Designing a minibinder for a PqqD family protein

The starting design was a 93-residue minibinder that laid its strands and loops against the strands of its target, a PqqD family protein from Bacteroidaceae. All structures and effects on binding here were computed predictions, not measurements.

Target sequence: MKIKENLLERKIGERYFLNSSDNGSCVYIMNETTHKIYSLIKDGKDIPEIIDQLFDEFDVDKIELEADVNACIKDMINAGVIIQ

Starting design: QSISDKPVNLVKLGDDYYLILQNIDEEKYKKVVKVFKKYGIDDVSDYDEDSYYEYEGYTVAKFKINDKVIFIVYSTKDKSIYKISKELEKLLN

Predicted structure:
């Protein structure tokens, strides 16, 4: 999986916005956690690596983290942010 | 969170509101500025210039991509931003 090309990232307030560089449309909005997942995918990490890195960073149940990461990635795929 | 392709989108994220204006050409830009001024958002730059400023509970980011303006207005105040959104929806959607 990889991030769609031609996305411009801008932080505004407490959220991160992805806009298409082709037409300027706002494609997606991310909180801090989603942006960490997005950035790790952009860096070439796979799902197990993302889960391991976030598990080390956050005090959270690993099964719950796995579910949250997979749901977040599914949402980004449905929005066209992630290409498989 | 996904955003629709309509010119005006109001999104609530946690306790905060984001008003997203997209696909705004120069004619539509003039309408947006008029509405913003009505609600006290006065310091909107020229159509051609990017800007970022904070004013009385609003953060207004404006930038242009391929001759279309995008506004992202961040607000912690629900009543005013909702009214602005509804007025702009009537004009632009």
């Amino acid at each position: 999986m990889k991030i769609k090309e031609n996305l411009l990232e801008r932080k505004i307030g407490e959220r991160y916005f992805l806009n298409s560089s082709d037409n300027g449309s706002c494609v997606y909005i991310m909180n801090e956690t989603t942006h960490k997942i997005y950035s790790l995918i952009k860096d070439g990490k796979d799902i197990p690596e993302i889960i391991d890195q976030l598990f080390d960073e956050f005090d959270v149940d690993k099964i719950e983290l796995e579910a949250d990461v997979n749901a977040c990635i599914k949402d980004m795929i449905n929005a066209g942010v992630i290409i498989q | 969170q996904s955003i629709s392709d309509k010119p005006v989108n109001l999104v609530k994220l946690g306790d905060d509101y984001y008003l997203i204006l997209q696909n705004i050409d120069e004619e539509k830009y003039k309408k947006v500025v008029k509405v913003f001024k009505k609600y006290g958002i006065d310091d909107v730059s020229d159509y051609d210039e990017d800007s970022y400023y904070e004013y009385e509970g609003y953060t207004v980011a404006k930038f242009k991509i391929n001759d279309k303006v995008i506004f992202i207005v961040y607000s912690t105040k629900d009543k005013s931003i909702y009214k602005i959104s509804k007025e702009l929806e009537k004009l632009l959607n």

The binder's I20 and I72 rested on target F17, while its I3 and L13 met target I29. Its Q1 and Q22 hydrogen-bonded to the target's backbone. Each new design added mutations to the running best and was compared with it.

The first design combined I3R and Q22S in the binder's loops. I3 had lain against target C26 and I29, and Q22 had hydrogen-bonded to the C26 backbone. The pair was predicted to weaken binding. Neither replacement kept a steady contact, perhaps because arginine suited the nonpolar patch poorly and serine was too short to reach.

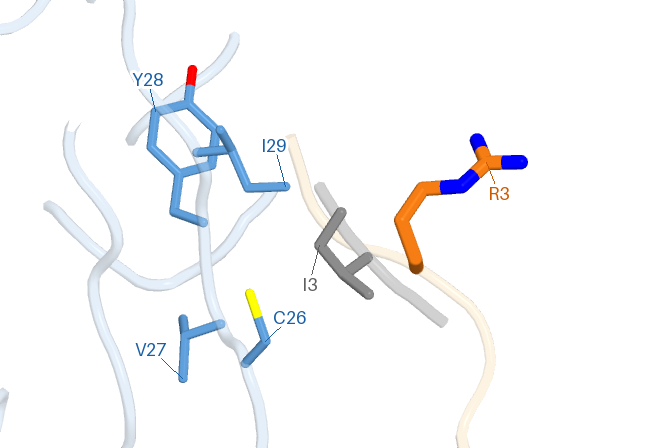
I3R beside target C26, V27, Y28 and I29, with the old side chain gray, the new one orange and target residues blue. Each close-up shows one of several predicted models, with close polar atoms joined by dashes; a bond that most other predictions lack is treated as absent in the text.

Next came D5N and I72Y. D5, in a loop, had no lasting target contact, while I72, on a strand, touched target I12 and F17. Predicted binding strengthened, and this became the running best. Y72 kept those partners and added packing and a hydrogen bond with target N19. That extra reach was a plausible cause, though D5N may have contributed.

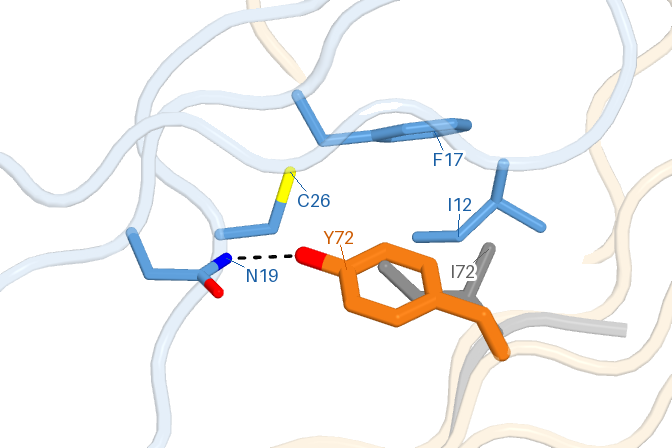
I72Y with target I12, F17, N19 and C26.

Q1H was then paired with Y72I. Q1, at the binder's tip, had both touched target I29 and bonded to its backbone, and Y72 had spanned target I12, F17 and N19. The design was predicted to bind more weakly. H1 kept only the backbone bond and I72 no longer reached N19, so either loss could have mattered.

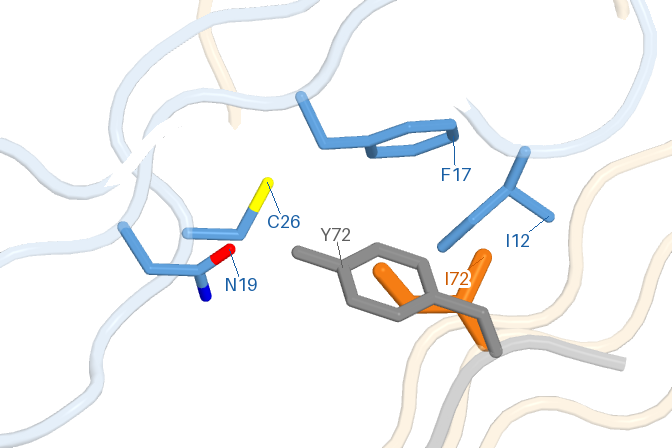
Y72I among target I12, F17, N19 and C26.

Another design joined Y52I to Y72I, replacing strand tyrosines that had grazed target I12 and bonded to target N19, respectively. Modelled binding weakened. I52 made no steady contact, and the N19 bond disappeared. The shorter isoleucines probably covered this face less well.

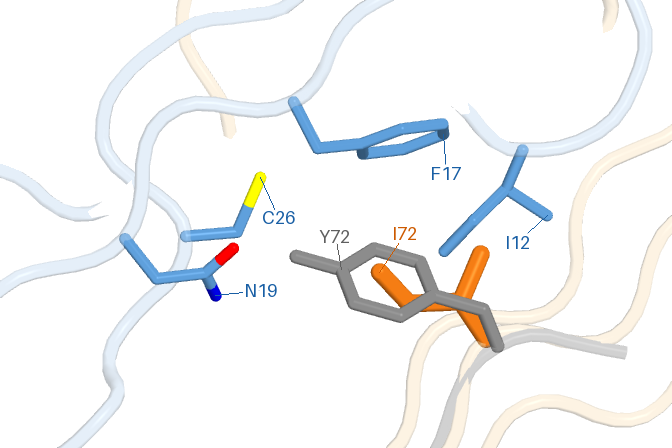
Y72I near target I12, F17, N19 and C26.

L13F, Q22N and Y74E arrived together. On the strands, L13 had touched target R15 and I29, and Y74 target G13. Q22 had met target S25 and C26. The combination was predicted to weaken binding greatly. The binder could not be placed reliably on the target, leaving no contacts to explain why.

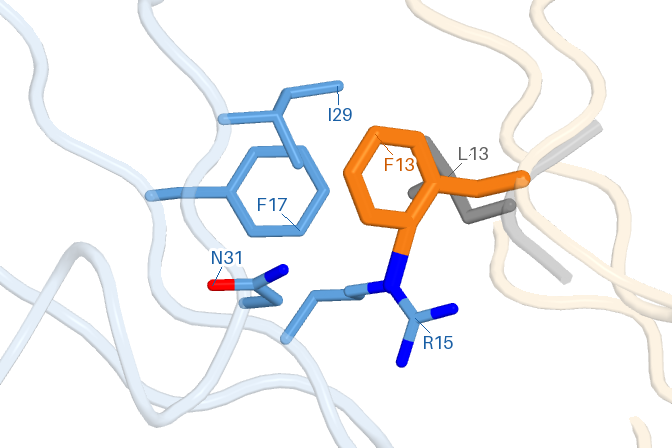
L13F with target R15, F17, I29 and N31.

The next mutations were I3Q, L13M and F63L. I3 had covered target C26 and I29, L13 target R15 and I29, and the strand residue F63 target R10. Predicted binding fell sharply. Q3 and L63 only brushed the target, while M13 kept its packing but lost a backbone hydrogen bond to R15. Several small losses may have added up.

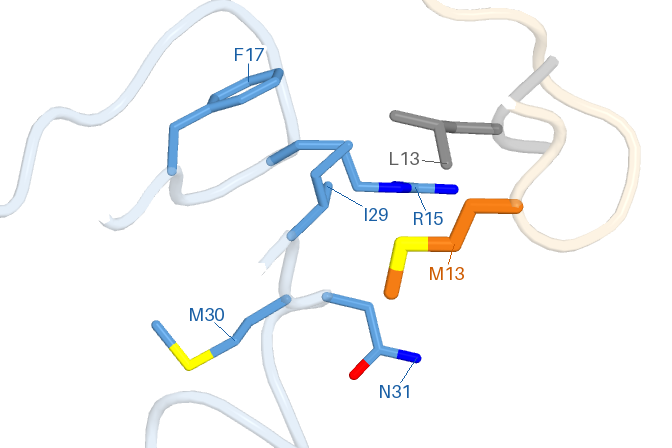
L13M beside target R15, F17, I29, M30 and N31.

Q1N with Y72I changed the residues lying against target I29 and target I12, F17 and N19, respectively. This was predicted to weaken binding substantially. N1 retained the backbone bond without the packing, and I72 lacked the N19 bond. Only position 1 differed from the Q1H design, suggesting that asparagine fitted there less well than histidine.

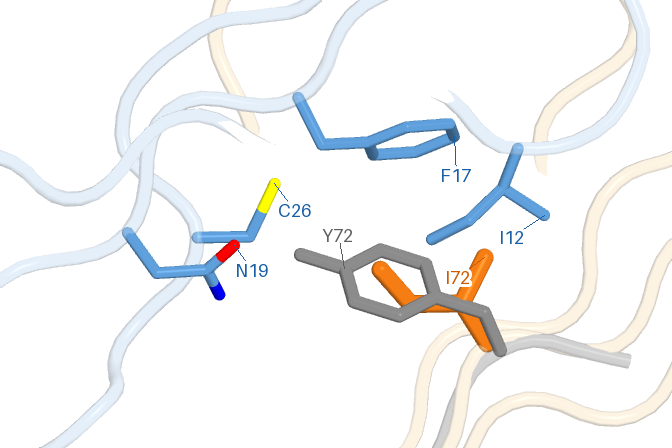
Y72I facing target I12, F17, N19 and C26.

Q22N was also tried with Y72I. Q22 had touched target S25 and bonded to the C26 backbone, and Y72 had bonded to target N19. The result was weaker predicted binding. N22 preserved the glutamine's contacts, and binder I3 gained a backbone bond with target V27. Losing the N19 bond, along with contacts elsewhere, may have outweighed that gain.

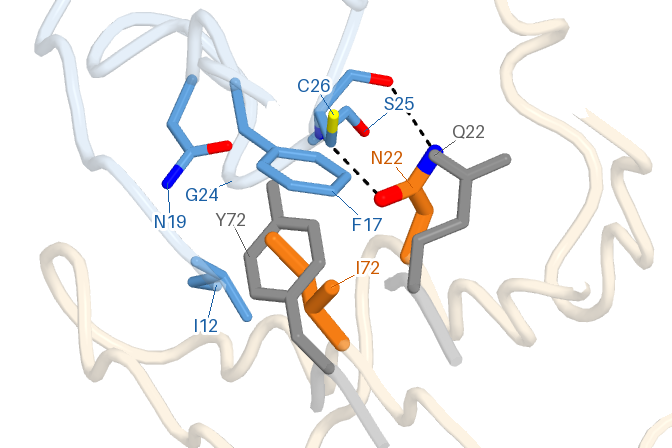
Y72I and Q22N with target I12, F17, N19, S25 and C26.

Q1N, L13I and Y74V followed. Q1 had touched target I29, L13 target R15 and I29, and Y74 target G13. Binding was predicted to weaken. N1 lost its packing, I13 lost the backbone bond to R15, and V74 merely skimmed target I12. Binder Y18 also lost its bonds to the backbone of target I12 and E14, hinting at a looser fit around that turn.

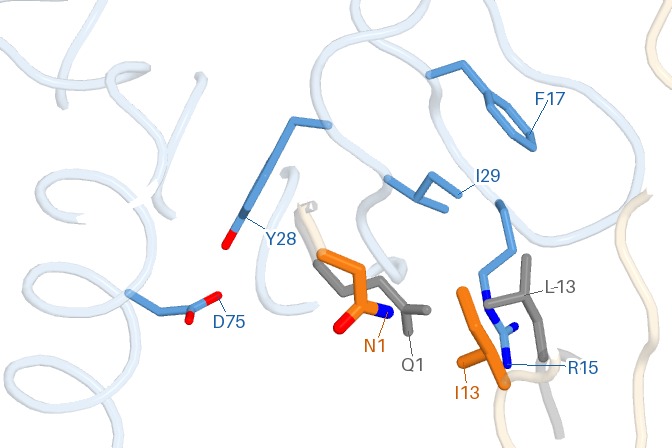
Q1N and L13I near target R15, F17, Y28, I29 and D75.

The next design carried I65L, N66H and Y74E. I65, on a strand, had nestled against target N19, S21, N23 and G24, neighboring N66 had bonded to the backbone of target D22, and Y74 had touched target G13. Computed binding declined. L65 touched target L8 and G24, H66 bonded to S21 instead, and E74 made only glancing contact. A poorer fit against the target's loops was one possible reason.

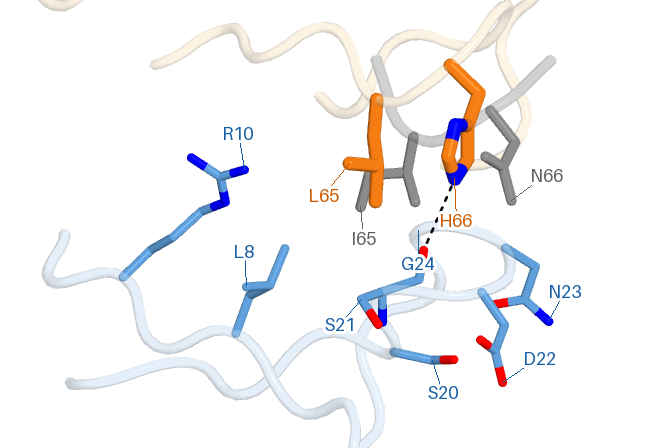
I65L and N66H with target L8, S21, D22, N23 and G24.

L13F, Q22N and Y72I were then combined. L13 had rested on target R15 and I29, Q22 had met target S25 and C26, and Y72 had reached target N19. This design was predicted to strengthen binding and became the running best. F13 extended the packing to target M30 and N31, N22 kept the C26 bond, and binder I3 paired with the backbone of target V27. Since Q22N and Y72I alone had lost ground, L13F made the difference in this setting, probably because its ring covered more surface.

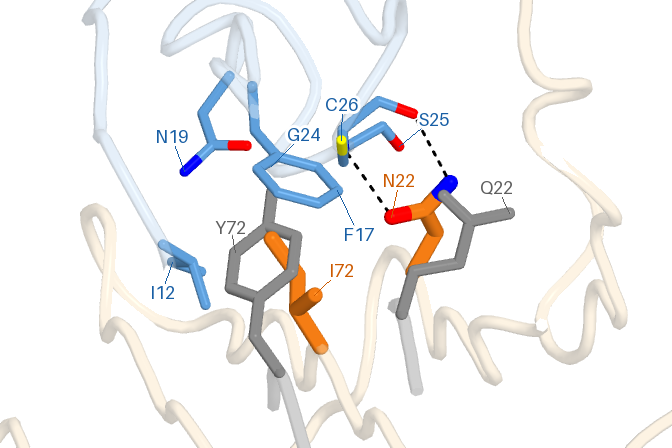
Y72I and Q22N beside target I12, F17, N19, S25 and C26.

N22D and I70R introduced charges where N22 had bonded to the backbone of target C26 and the strand residue I70 had covered target N19, G24, S25 and C26. Predicted binding became much weaker. R70 bonded to N19 and touched target V27, but D22 had no steady contact and binder I3 lost its backbone pairing. Aspartate lacks asparagine's side-chain hydrogen-bond donor, which may have helped loosen this edge.

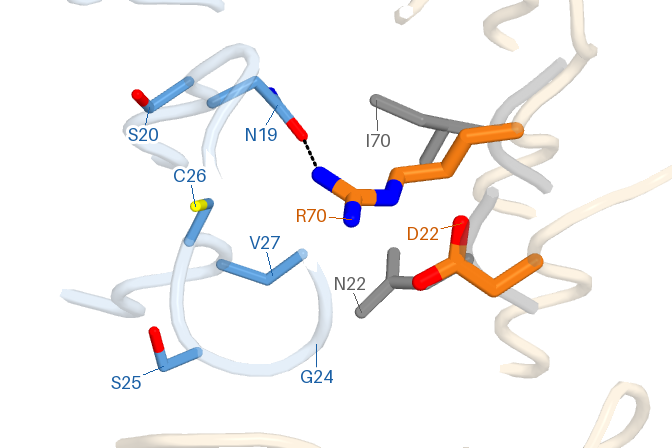
I70R and N22D with target N19, G24, S25, C26 and V27.

F13W came with V69I. F13 had spread across target R15, I29, M30 and N31, while V69, on a strand, only grazed target G24. The pair was predicted to weaken binding severely. Both replacements kept the same partners, although binder D16 lost a salt bridge to R15. The bulkier tryptophan might have disturbed that pairing, but the contacts did not clearly explain so large a drop.

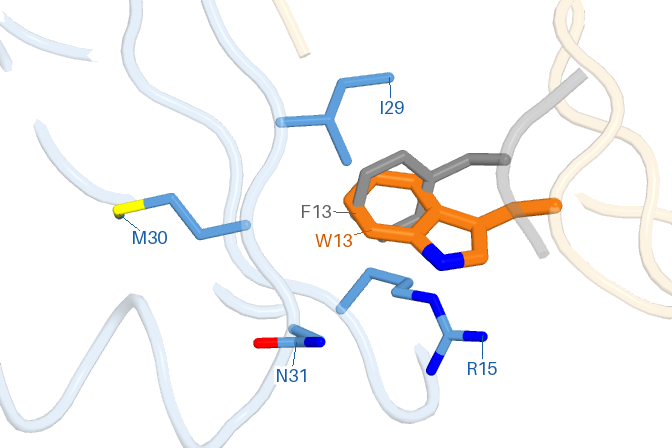
F13W against target R15, I29, M30 and N31.

F63D and Y74E exchanged aromatic strand residues for acids. F63 had leaned on target R10 and I12, and Y74 by now had no steady contact. Modelled binding strengthened, making this the running best. D63 formed a salt bridge with R10, and E74 settled against I12. Pairing opposite charges was a likely benefit, although neither mutation was tested alone.

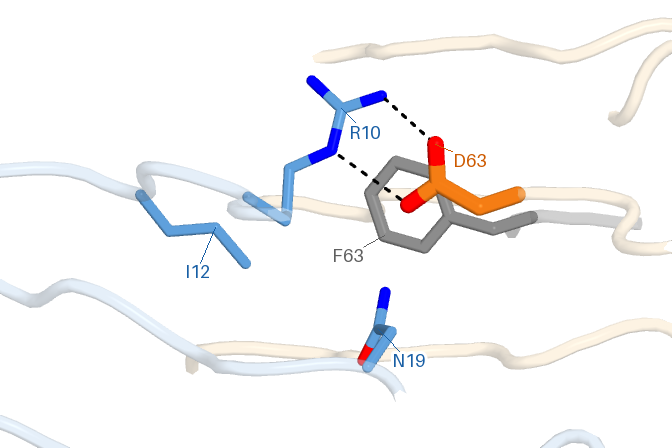
F63D beside target R10, I12 and N19.

Y52L, A61R and E74L altered strand residues that all touched target I12, with A61 also meeting target R10. A large loss of binding was predicted. L52 lost steady contact, L74 only brushed the target, and R61 put a positive charge beside R10. Repulsion and thinner packing around I12 probably both counted.

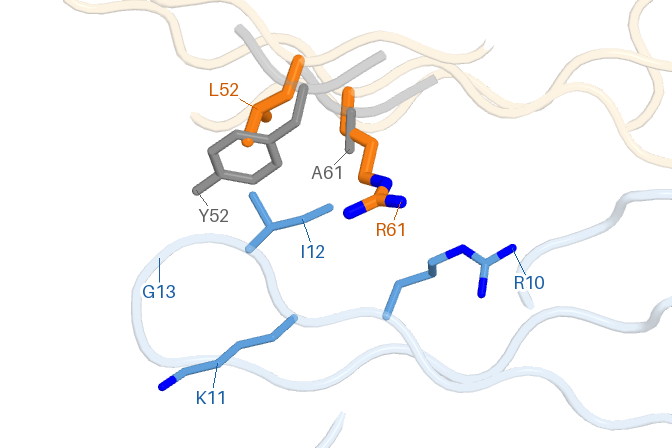
A61R and Y52L with target R10, K11, I12 and G13.

N22I and I72V came next. N22 had bonded to the backbone of target C26, and I72 had touched target I12, F17 and C26. Together they were predicted to weaken binding markedly. I22 still touched target S25, but its nonpolar side chain could not supply the hydrogen bond, and V72 fell short of C26. A reduced hold on that strand seemed the likely cause.

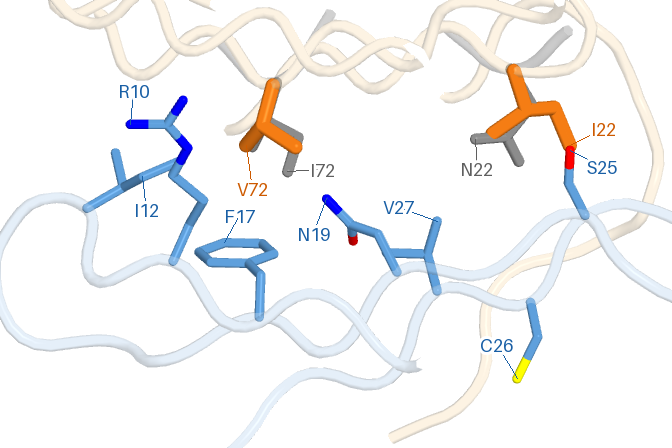
I72V and N22I near target I12, F17, S25 and C26.

I3R was paired with K83E. I3 had lain along target C26, V27, Y28 and I29, while K83, on a helix, had no stable target contact. Predicted binding weakened. E83 found no partner, and R3 kept the V27 backbone bond but lost C26 and Y28. This again suggested a preference for a hydrophobic residue at binder position 3.

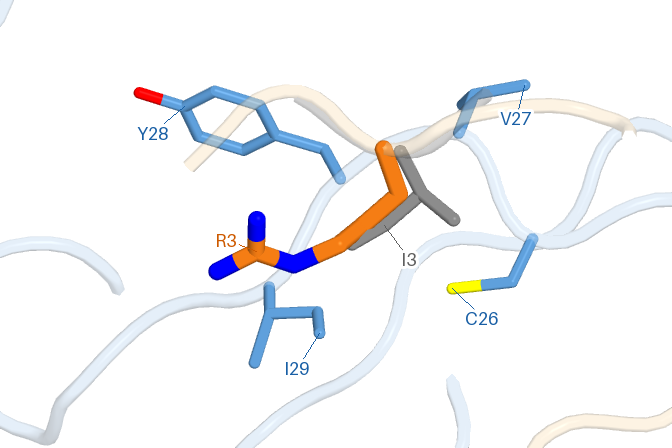
I3R alongside target C26, V27, Y28 and I29.

Q1R and N22H replaced residues bonded to the backbone of target I29 and C26, respectively. The mutations were predicted to weaken binding. Both bonds survived, while binder I72 lost touch with C26. The larger histidine may have shifted the local fit, but the contacts offered no firm explanation.

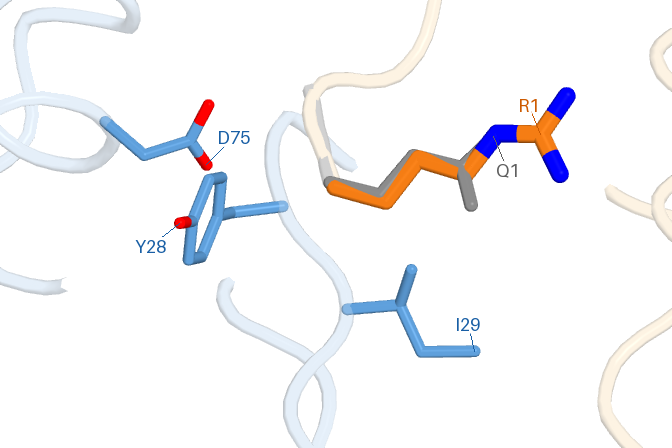
Q1R with target Y28, I29 and D75.

The best design overall was the one that added F63D and Y74E. It also carried D5N, L13F and Q22N, with position 72 back to isoleucine. Its interface was modelled with confidence, and it was predicted to bind far more strongly than the start.

Final design: QSISNKPVNLVKFGDDYYLILNNIDEEKYKKVVKVFKKYGIDDVSDYDEDSYYEYEGYTVAKDKINDKVIFIVESTKDKSIYKISKELEKLLN

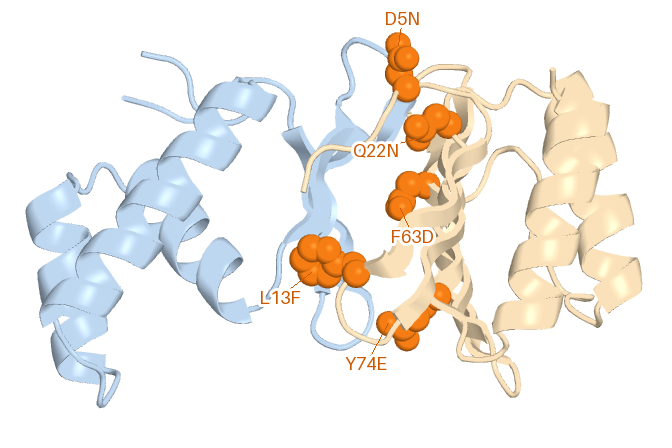
The final complex, with the target pale blue, the binder pale orange and side chains that differ from the start as orange spheres.

The predictions favored a binder that followed the target's backbone from G24 to I29, with backbone pairing from binder Q1, I3 and N23 and an amide side chain at 22. They favored hydrophobic isoleucine at binder position 3 and phenylalanine at 13, over target R15 and I29 through N31. Binder Y18, I20, I65, I70 and I72 supplied further packing, and tyrosine also served at 72 in an earlier setting. Acids at binder positions 16 and 63 complemented target R15 and R10.

The changes to avoid, each seen only alongside other mutations, were arginine or glutamine at binder position 3, tryptophan at 13, serine, aspartate, isoleucine or histidine at 22, and arginine at 61 or 70. Replacing Q1 or Y52 never accompanied a gain. Context mattered too, since L13F, Q22N and Y74E together were predicted to weaken binding greatly with Y72 and F63 present, yet were part of the favored interface with I72 and D63.